Student: How does this minibinder sit on its target, a carbohydrate binding domain from Lentimicrobium?

Target: MRGILSMIPAIVLLSACGNPPEANQPEKPQIVEIITDLENPDSLLAAQPLAWKNGSTLREGMAFSGKFASHLDAENEYSFVFEQKLGYISTLLPARITYEAQVYSEKPAPGGYMVVSIDDKGYYQSYPIADFFARGGDWRKVRSTYELPDSLEPADLIKVYIWNNRESELLVDDISLQFELIPEKKQ

Starting binder: GISEEELRRYYEKVVKNLPLTEEEKKKIVEANLKGPQPVPLGNFELEITITPEGDDVDTKVTIRPRKQ

Here is the predicted structure of the unmutated complex.
Amino acid sequence: MRGILSMIPAIVLLSACGNPPEANQPEKPQIVEIITDLENPDSLLAAQPLAWKNGSTLREGMAFSGKFASHLDAENEYSFVFEQKLGYISTLLPARITYEAQVYSEKPAPGGYMVVSIDDKGYYQSYPIADFFARGGDWRKVRSTYELPDSLEPADLIKVYIWNNRESELLVDDISLQFELIPEKKQ
Amino acid sequence: GISEEELRRYYEKVVKNLPLTEEEKKKIVEANLKGPQPVPLGNFELEITITPEGDDVDTKVTIRPRKQ
Repeated sequence: MRGILSMIPAIVLLSACGNPPEANQPEKPQIVEIITDLENPDSLLAAQPLAWKNGSTLREGMAFSGKFASHLDAENEYSFVFEQKLGYISTLLPARITYEAQVYSEKPAPGGYMVVSIDDKGYYQSYPIADFFARGGDWRKVRSTYELPDSLEPADLIKVYIWNNRESELLVDDISLQFELIPEKKQ
Repeated sequence: GISEEELRRYYEKVVKNLPLTEEEKKKIVEANLKGPQPVPLGNFELEITITPEGDDVDTKVTIRPRKQ
């Protein structure tokens, strides 16, 4: 039962290399995760390729982590936005995205939606944020998974954000995007 | 066990489909051959995480802005 698995880095790498792992047989999808805690806004907005938009919503104050969060209100309907061509994430296309964030609301049933859109393919999917809240005055981890269409192309622009629908003030922090990539052989 | 060349080929496969220059890919591979670690690439860093999953591994590439 025990064995070389107790040698963490080498054993994990050995298992990976010993797997039916020839370059032409990757069965498991690779995950590309893009994360930010919204700190150092100037450095974050300067990161290339430019994937983050709407940096004017980043403000110092109450935050889940650190000092900065994205602020939504009646005048700022959209959060800090991930906006990128799929080919700049990977040369492999994604089958699925998981979107997580920390969201603060004073309201126990905040208006607003977690949105993923790919306009060139007519894809738009949203999930209500209120599903994650039982009472206001707290941060809640919101999480949704989006099954993407089969017709994607590297030049397609994906947008991932929170939209408050002008109904609530929201704070957003600690954003995580996980792209589950289609292995080349399955396409 | 696994030779350094086999390990190198594994990391080369992990970065193969990332939209990075060949120099950036080589930097990631060479650094990870010294042990798993985040690799700075300009204004962001890239970390490869490998976790056991039965007879296989799950591989995740995490991209985050650099601190300070």

Tutor: Its third strand pairs with the target's Ile31 to Ile35 strand, while binder loop residues Asn17 and Pro19 meet target Tyr88 to Leu92. All structures and outcomes here are predicted, not measured.

Student: What does p.Ile63Phe do? Binder Ile63 makes backbone hydrogen bonds with target Glu33 and Ile35.

Tutor: The mutant ranks about the same. Phenylalanine keeps those bonds and lies against target Val32 and Ile34, but the binder shifts and loses a bond to target Thr91, perhaps cancelling the gain.

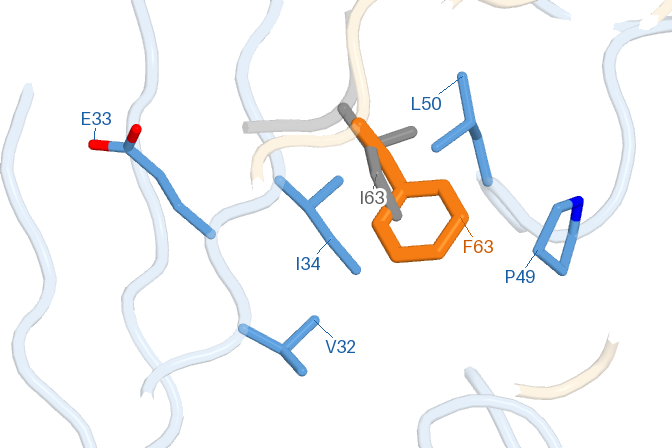
The p.Ile63Phe change near target Val32 and Ile34, with the old side chain gray, the new orange and the target blue. Only one of the repeated predictions is pictured each time, with dashes for its possible hydrogen bonds; some don't hold up in repeat predictions, and the text doesn't count them.

Student: And p.Asn17Tyr? The asparagine's backbone bonds to target Ser90 and Thr91, its side chain bonds to Thr91, and it touches Leu92.

Tutor: It comes out level. Tyrosine trades the side-chain bond for one to target Glu184, which may compensate.

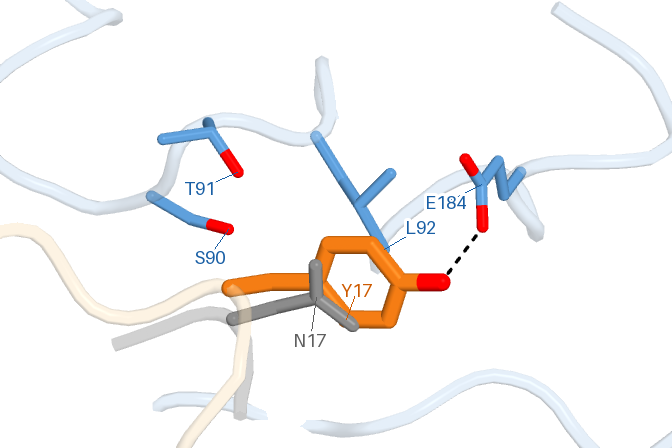
The p.Asn17Tyr change beside target Thr91 and Glu184.

Student: What about p.Tyr10Glu+p.Val61Arg? Tyr10, in the binder's first helix, has no lasting target contact; Val61 pairs with the backbone of target Ile31 and Glu33.

Tutor: This ranks far worse, with no reliable placement of the binder. The new charges might disturb strand pairing or the binder's fold, but neither can be singled out.

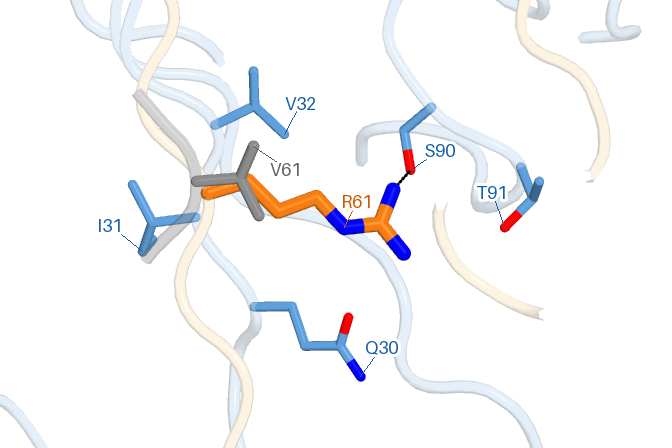
The p.Val61Arg change near target Gln30, Ile31 and Val32.

Student: And p.Ile2Met, at the binder's N-terminal end, where isoleucine has no regular partner?

Tutor: The ranking hardly moves. Methionine reaches target Pro20 in a shifted pose, apparently adding little.

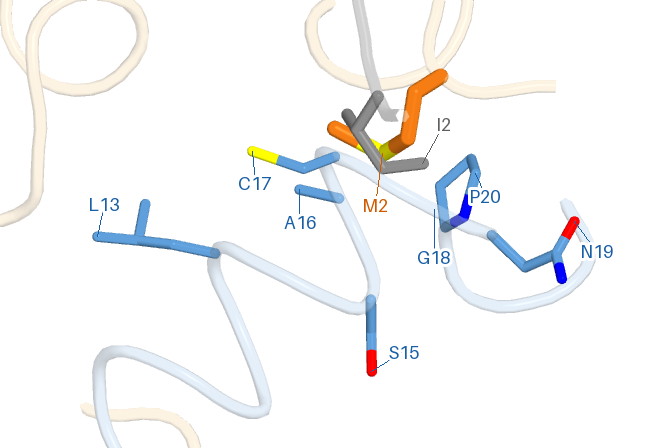
The p.Ile2Met change near target Asn19 and Pro20.

Student: How about p.Asn43Gly+p.Arg64Glu? Binder loop residue Asn43 bonds to target Ala46's backbone and touches Ala47; Arg64, on the pairing strand, rests on target Ile35.

Tutor: It comes out behind. Glycine only grazes Ala47, and glutamate keeps the Ile35 contact but approaches target Asp37. Lost contact or charge repulsion could be responsible, despite a new bond from binder Gln68 to target Ser43.

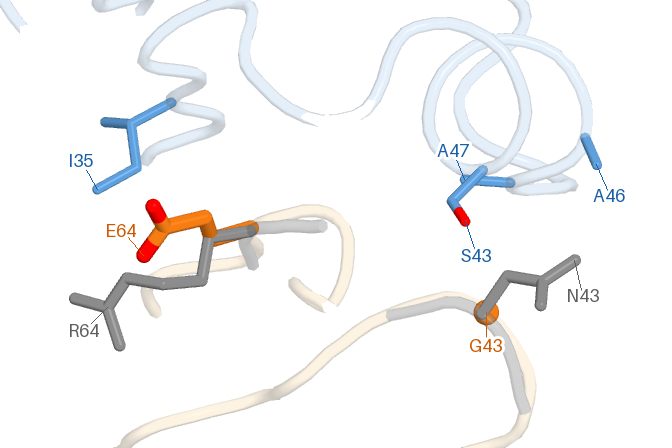
The p.Asn43Gly+p.Arg64Glu changes with target Ile35, Ala46 and Ala47.

Student: And p.Asn17Ser+p.Thr62Lys? Binder Asn17 holds target Thr91, while strand residue Thr62 bonds to target Glu33 and touches Ile35.

Tutor: The pair is predicted to destabilize the complex. The pose moves, serine's side chain bonds to target Gln30 instead of Thr91, and lysine keeps only Ile35. Either lost bond could matter.

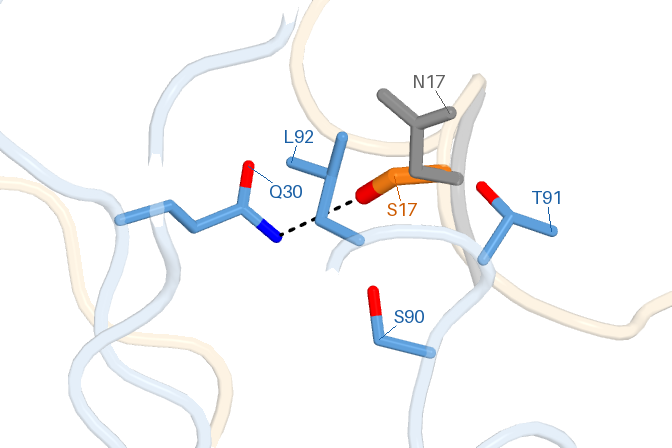
The p.Asn17Ser change near target Gln30 and Thr91.

Student: What of p.Asn43Val, replacing the asparagine that meets target Ala46 and Ala47?

Tutor: It roughly ties with the start. Valine touches Ala47 without bonding to Ala46, and binder Lys13 gains a salt bridge to target Glu27. The Ala46 bond seems dispensable.

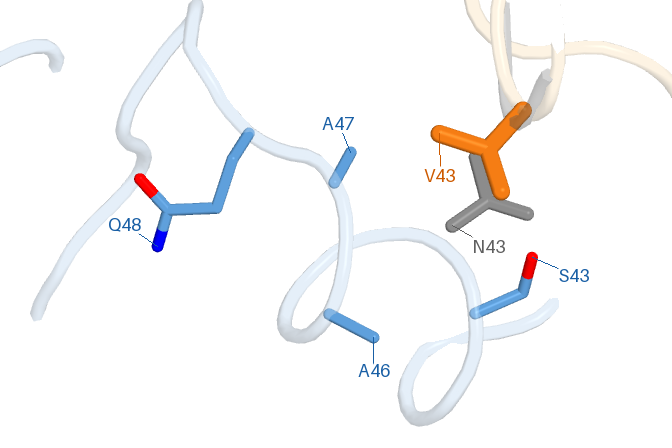
The p.Asn43Val change beside target Ala46 and Ala47.

Student: And p.Asn17Gln, lengthening the amide that bonds to target Thr91?

Tutor: That ranks worse. Its backbone bonds persist, but the side-chain bond goes, probably because the longer amide fits poorly and, unlike tyrosine, finds no substitute. The shifted binder also loses Val14's bond to target Gln30, though its Lys13 reaches target Glu27.

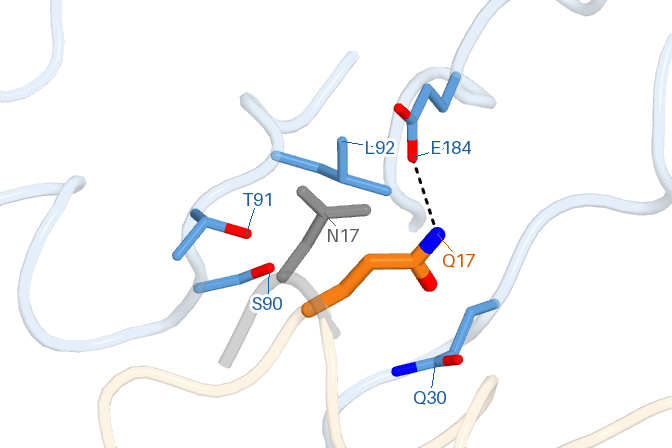
The p.Asn17Gln change with target Gln30, Ser90 and Thr91.

Student: What happens with p.Ile63Thr, where the backbone pairs with target Glu33 and Ile35?

Tutor: It falls far behind, and no dependable pose emerges. Threonine suits strands, but is smaller and more polar. Since phenylalanine is tolerated, this position likely needs hydrophobic bulk.

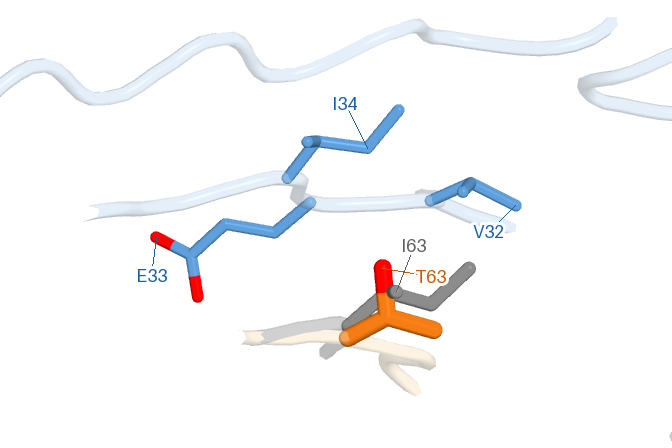
The p.Ile63Thr change laid onto the earlier pose, beside target Val32, Glu33 and Ile34.

Student: And p.Phe44Tyr+p.Val61Ile? Phe44, on the binder's second strand, brushes target Gln48; Val61 pairs with target Ile31 and Glu33.

Tutor: This mutant ranks better and becomes the working design. Tyrosine makes no persistent contact, while isoleucine keeps the pairing and adds packing against target Gln30 and Val32. Its extra carbon may fill space while preserving a strand-friendly branched shape, though neither change is tested alone.

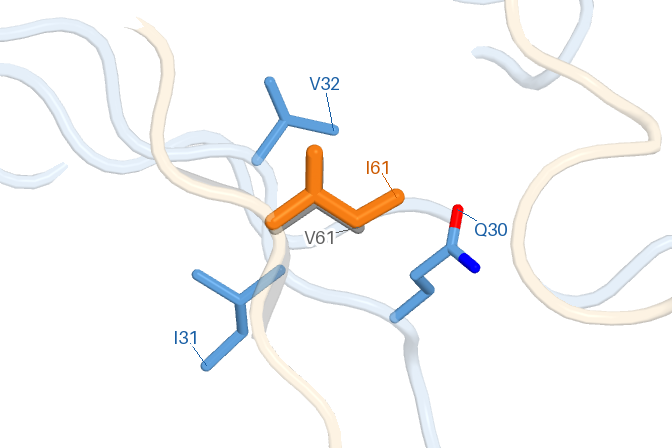
The p.Val61Ile change beside target Gln30, Ile31 and Val32.

Student: On that design, what does p.Lys27Glu+p.Gln68Arg do? Lys27, in the binder's second helix, lacks a steady partner; terminal Gln68 touches target Asn40 and bonds to Ser43.

Tutor: It makes no clear difference. The pose shifts and neither new residue holds the target, suggesting the tail's contacts matter little.

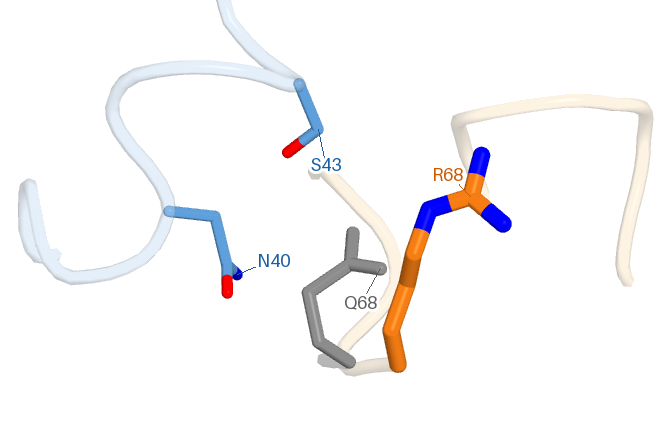
The p.Gln68Arg change near target Asn40 and Ser43.

Student: And p.Asn17Glu, in the loop facing target Ser90 to Leu92?

Tutor: It comes out behind the working design. Glutamate keeps the hydrogen bonds in a shifted pose, but sits near target Glu184, so repulsion is a likely cause.

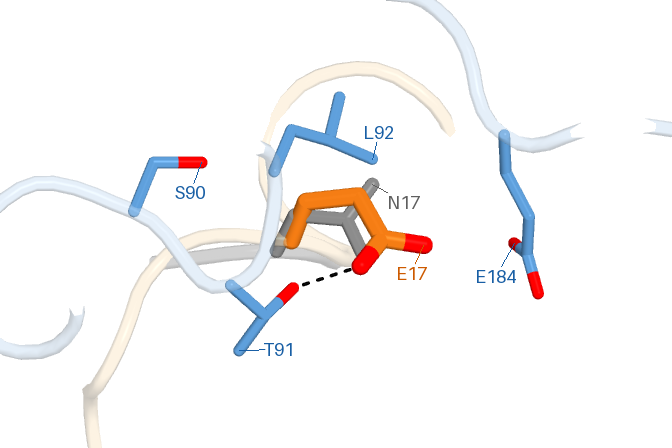
The p.Asn17Glu change with target Thr91 and Glu184.

Student: What about p.Asp58Arg? This aspartate, on the binder's third strand, forms a salt bridge with target Lys28.

Tutor: It is predicted to stabilize the complex and joins the working design. Arginine lies along target Lys28 and Ile31, bonds to Pro29's backbone and bridges to Glu180. The binder resettles, bringing its first helix against target Pro20 and Pro21 while giving up contacts with Gln30. Arginine's reach and charge plausibly outweigh the lost bridge.

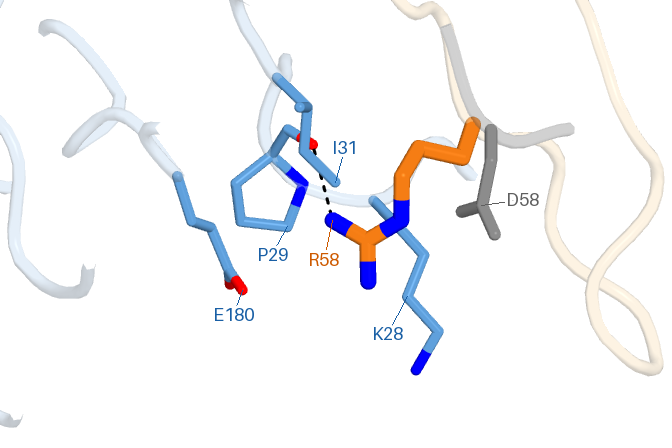
The p.Asp58Arg change, with the old binder laid onto the new pose, near target Lys28, Pro29 and Glu180.

Student: And p.Tyr44Arg+p.Ile61Met? Binder Tyr44 now touches target Ala47, and binder Ile61 rests against target Val32.

Tutor: That ranks far worse. Arginine bonds to target Gln48's backbone, and methionine keeps the strand pairing but touches target Gln30 instead of Val32. The pose moves, and binder Ile50 leaves target Pro20. Lost hydrophobic packing may explain it, with either change contributing.

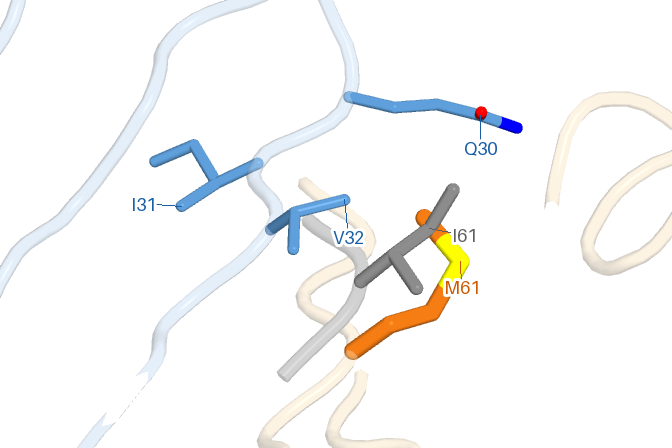
The p.Ile61Met change beside target Gln30 and Val32.

Student: How does p.Asn17Glu+p.Leu18Gly fare? Binder Asn17 bonds to target Ser90 and Thr91; its neighbor Leu18 only skims target Val32 and Ile89.

Tutor: It comes out far behind, without a trustworthy pose to explain why. Glutamate already ranks worse alone on the previous working design, and glycine may additionally loosen the loop.

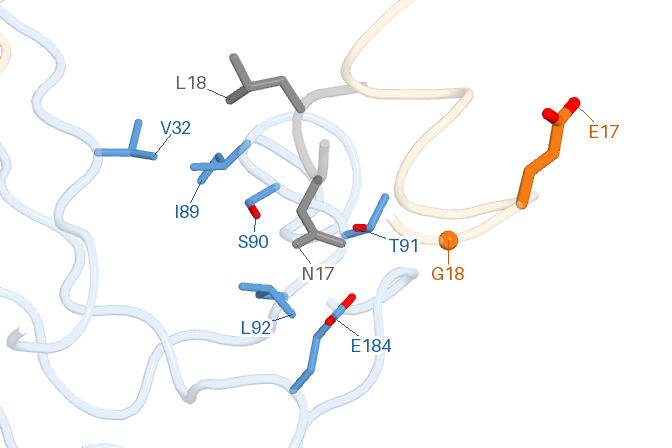
The p.Asn17Glu+p.Leu18Gly changes laid onto the earlier pose, near target Val32, Ile89 and Glu184.

Student: Which design is best overall?

Tutor: The one carrying p.Phe44Tyr+p.Asp58Arg+p.Val61Ile, which ranks far better than the start and has a confidently predicted interface.

Final binder: GISEEELRRYYEKVVKNLPLTEEEKKKIVEANLKGPQPVPLGNYELEITITPEGDDVRTKITIRPRKQ

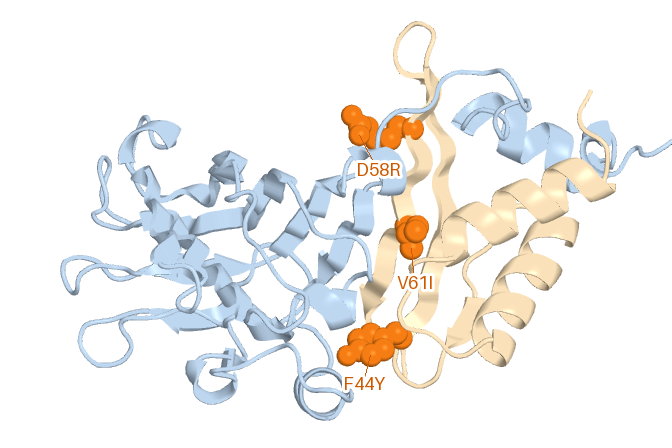
The whole final complex, with the target pale blue, the binder pale orange and the changed side chains as orange spheres.

Student: So what does this target want from a binder?

Tutor: The predictions favor a long paired strand, with binder positions 57, 59, 61 and 63 making backbone bonds along target Pro26 to Ile35. On that strand they favor arginine at 58 to reach target Glu180, isoleucine at 61 (together with tyrosine at 44 on the second strand), and a bulky hydrophobic residue at 63. Binder Lys60 and Thr62 engage target Glu33.

On the flanks, the binder's first helix covers target Pro20 and Pro21, and its Pro19 meets target Tyr88 and Ile89. Binder position 17 does best with a neutral side chain that bonds to target Thr91 or Glu184, as asparagine and tyrosine respectively do.

The predictions disfavor glutamate or glutamine at 17 and threonine at 63. Less certainly, since these come in pairs, they disfavor arginine or methionine at 61, lysine at 62, glutamate at 64 near target Asp37, and glycine at 18 or 43.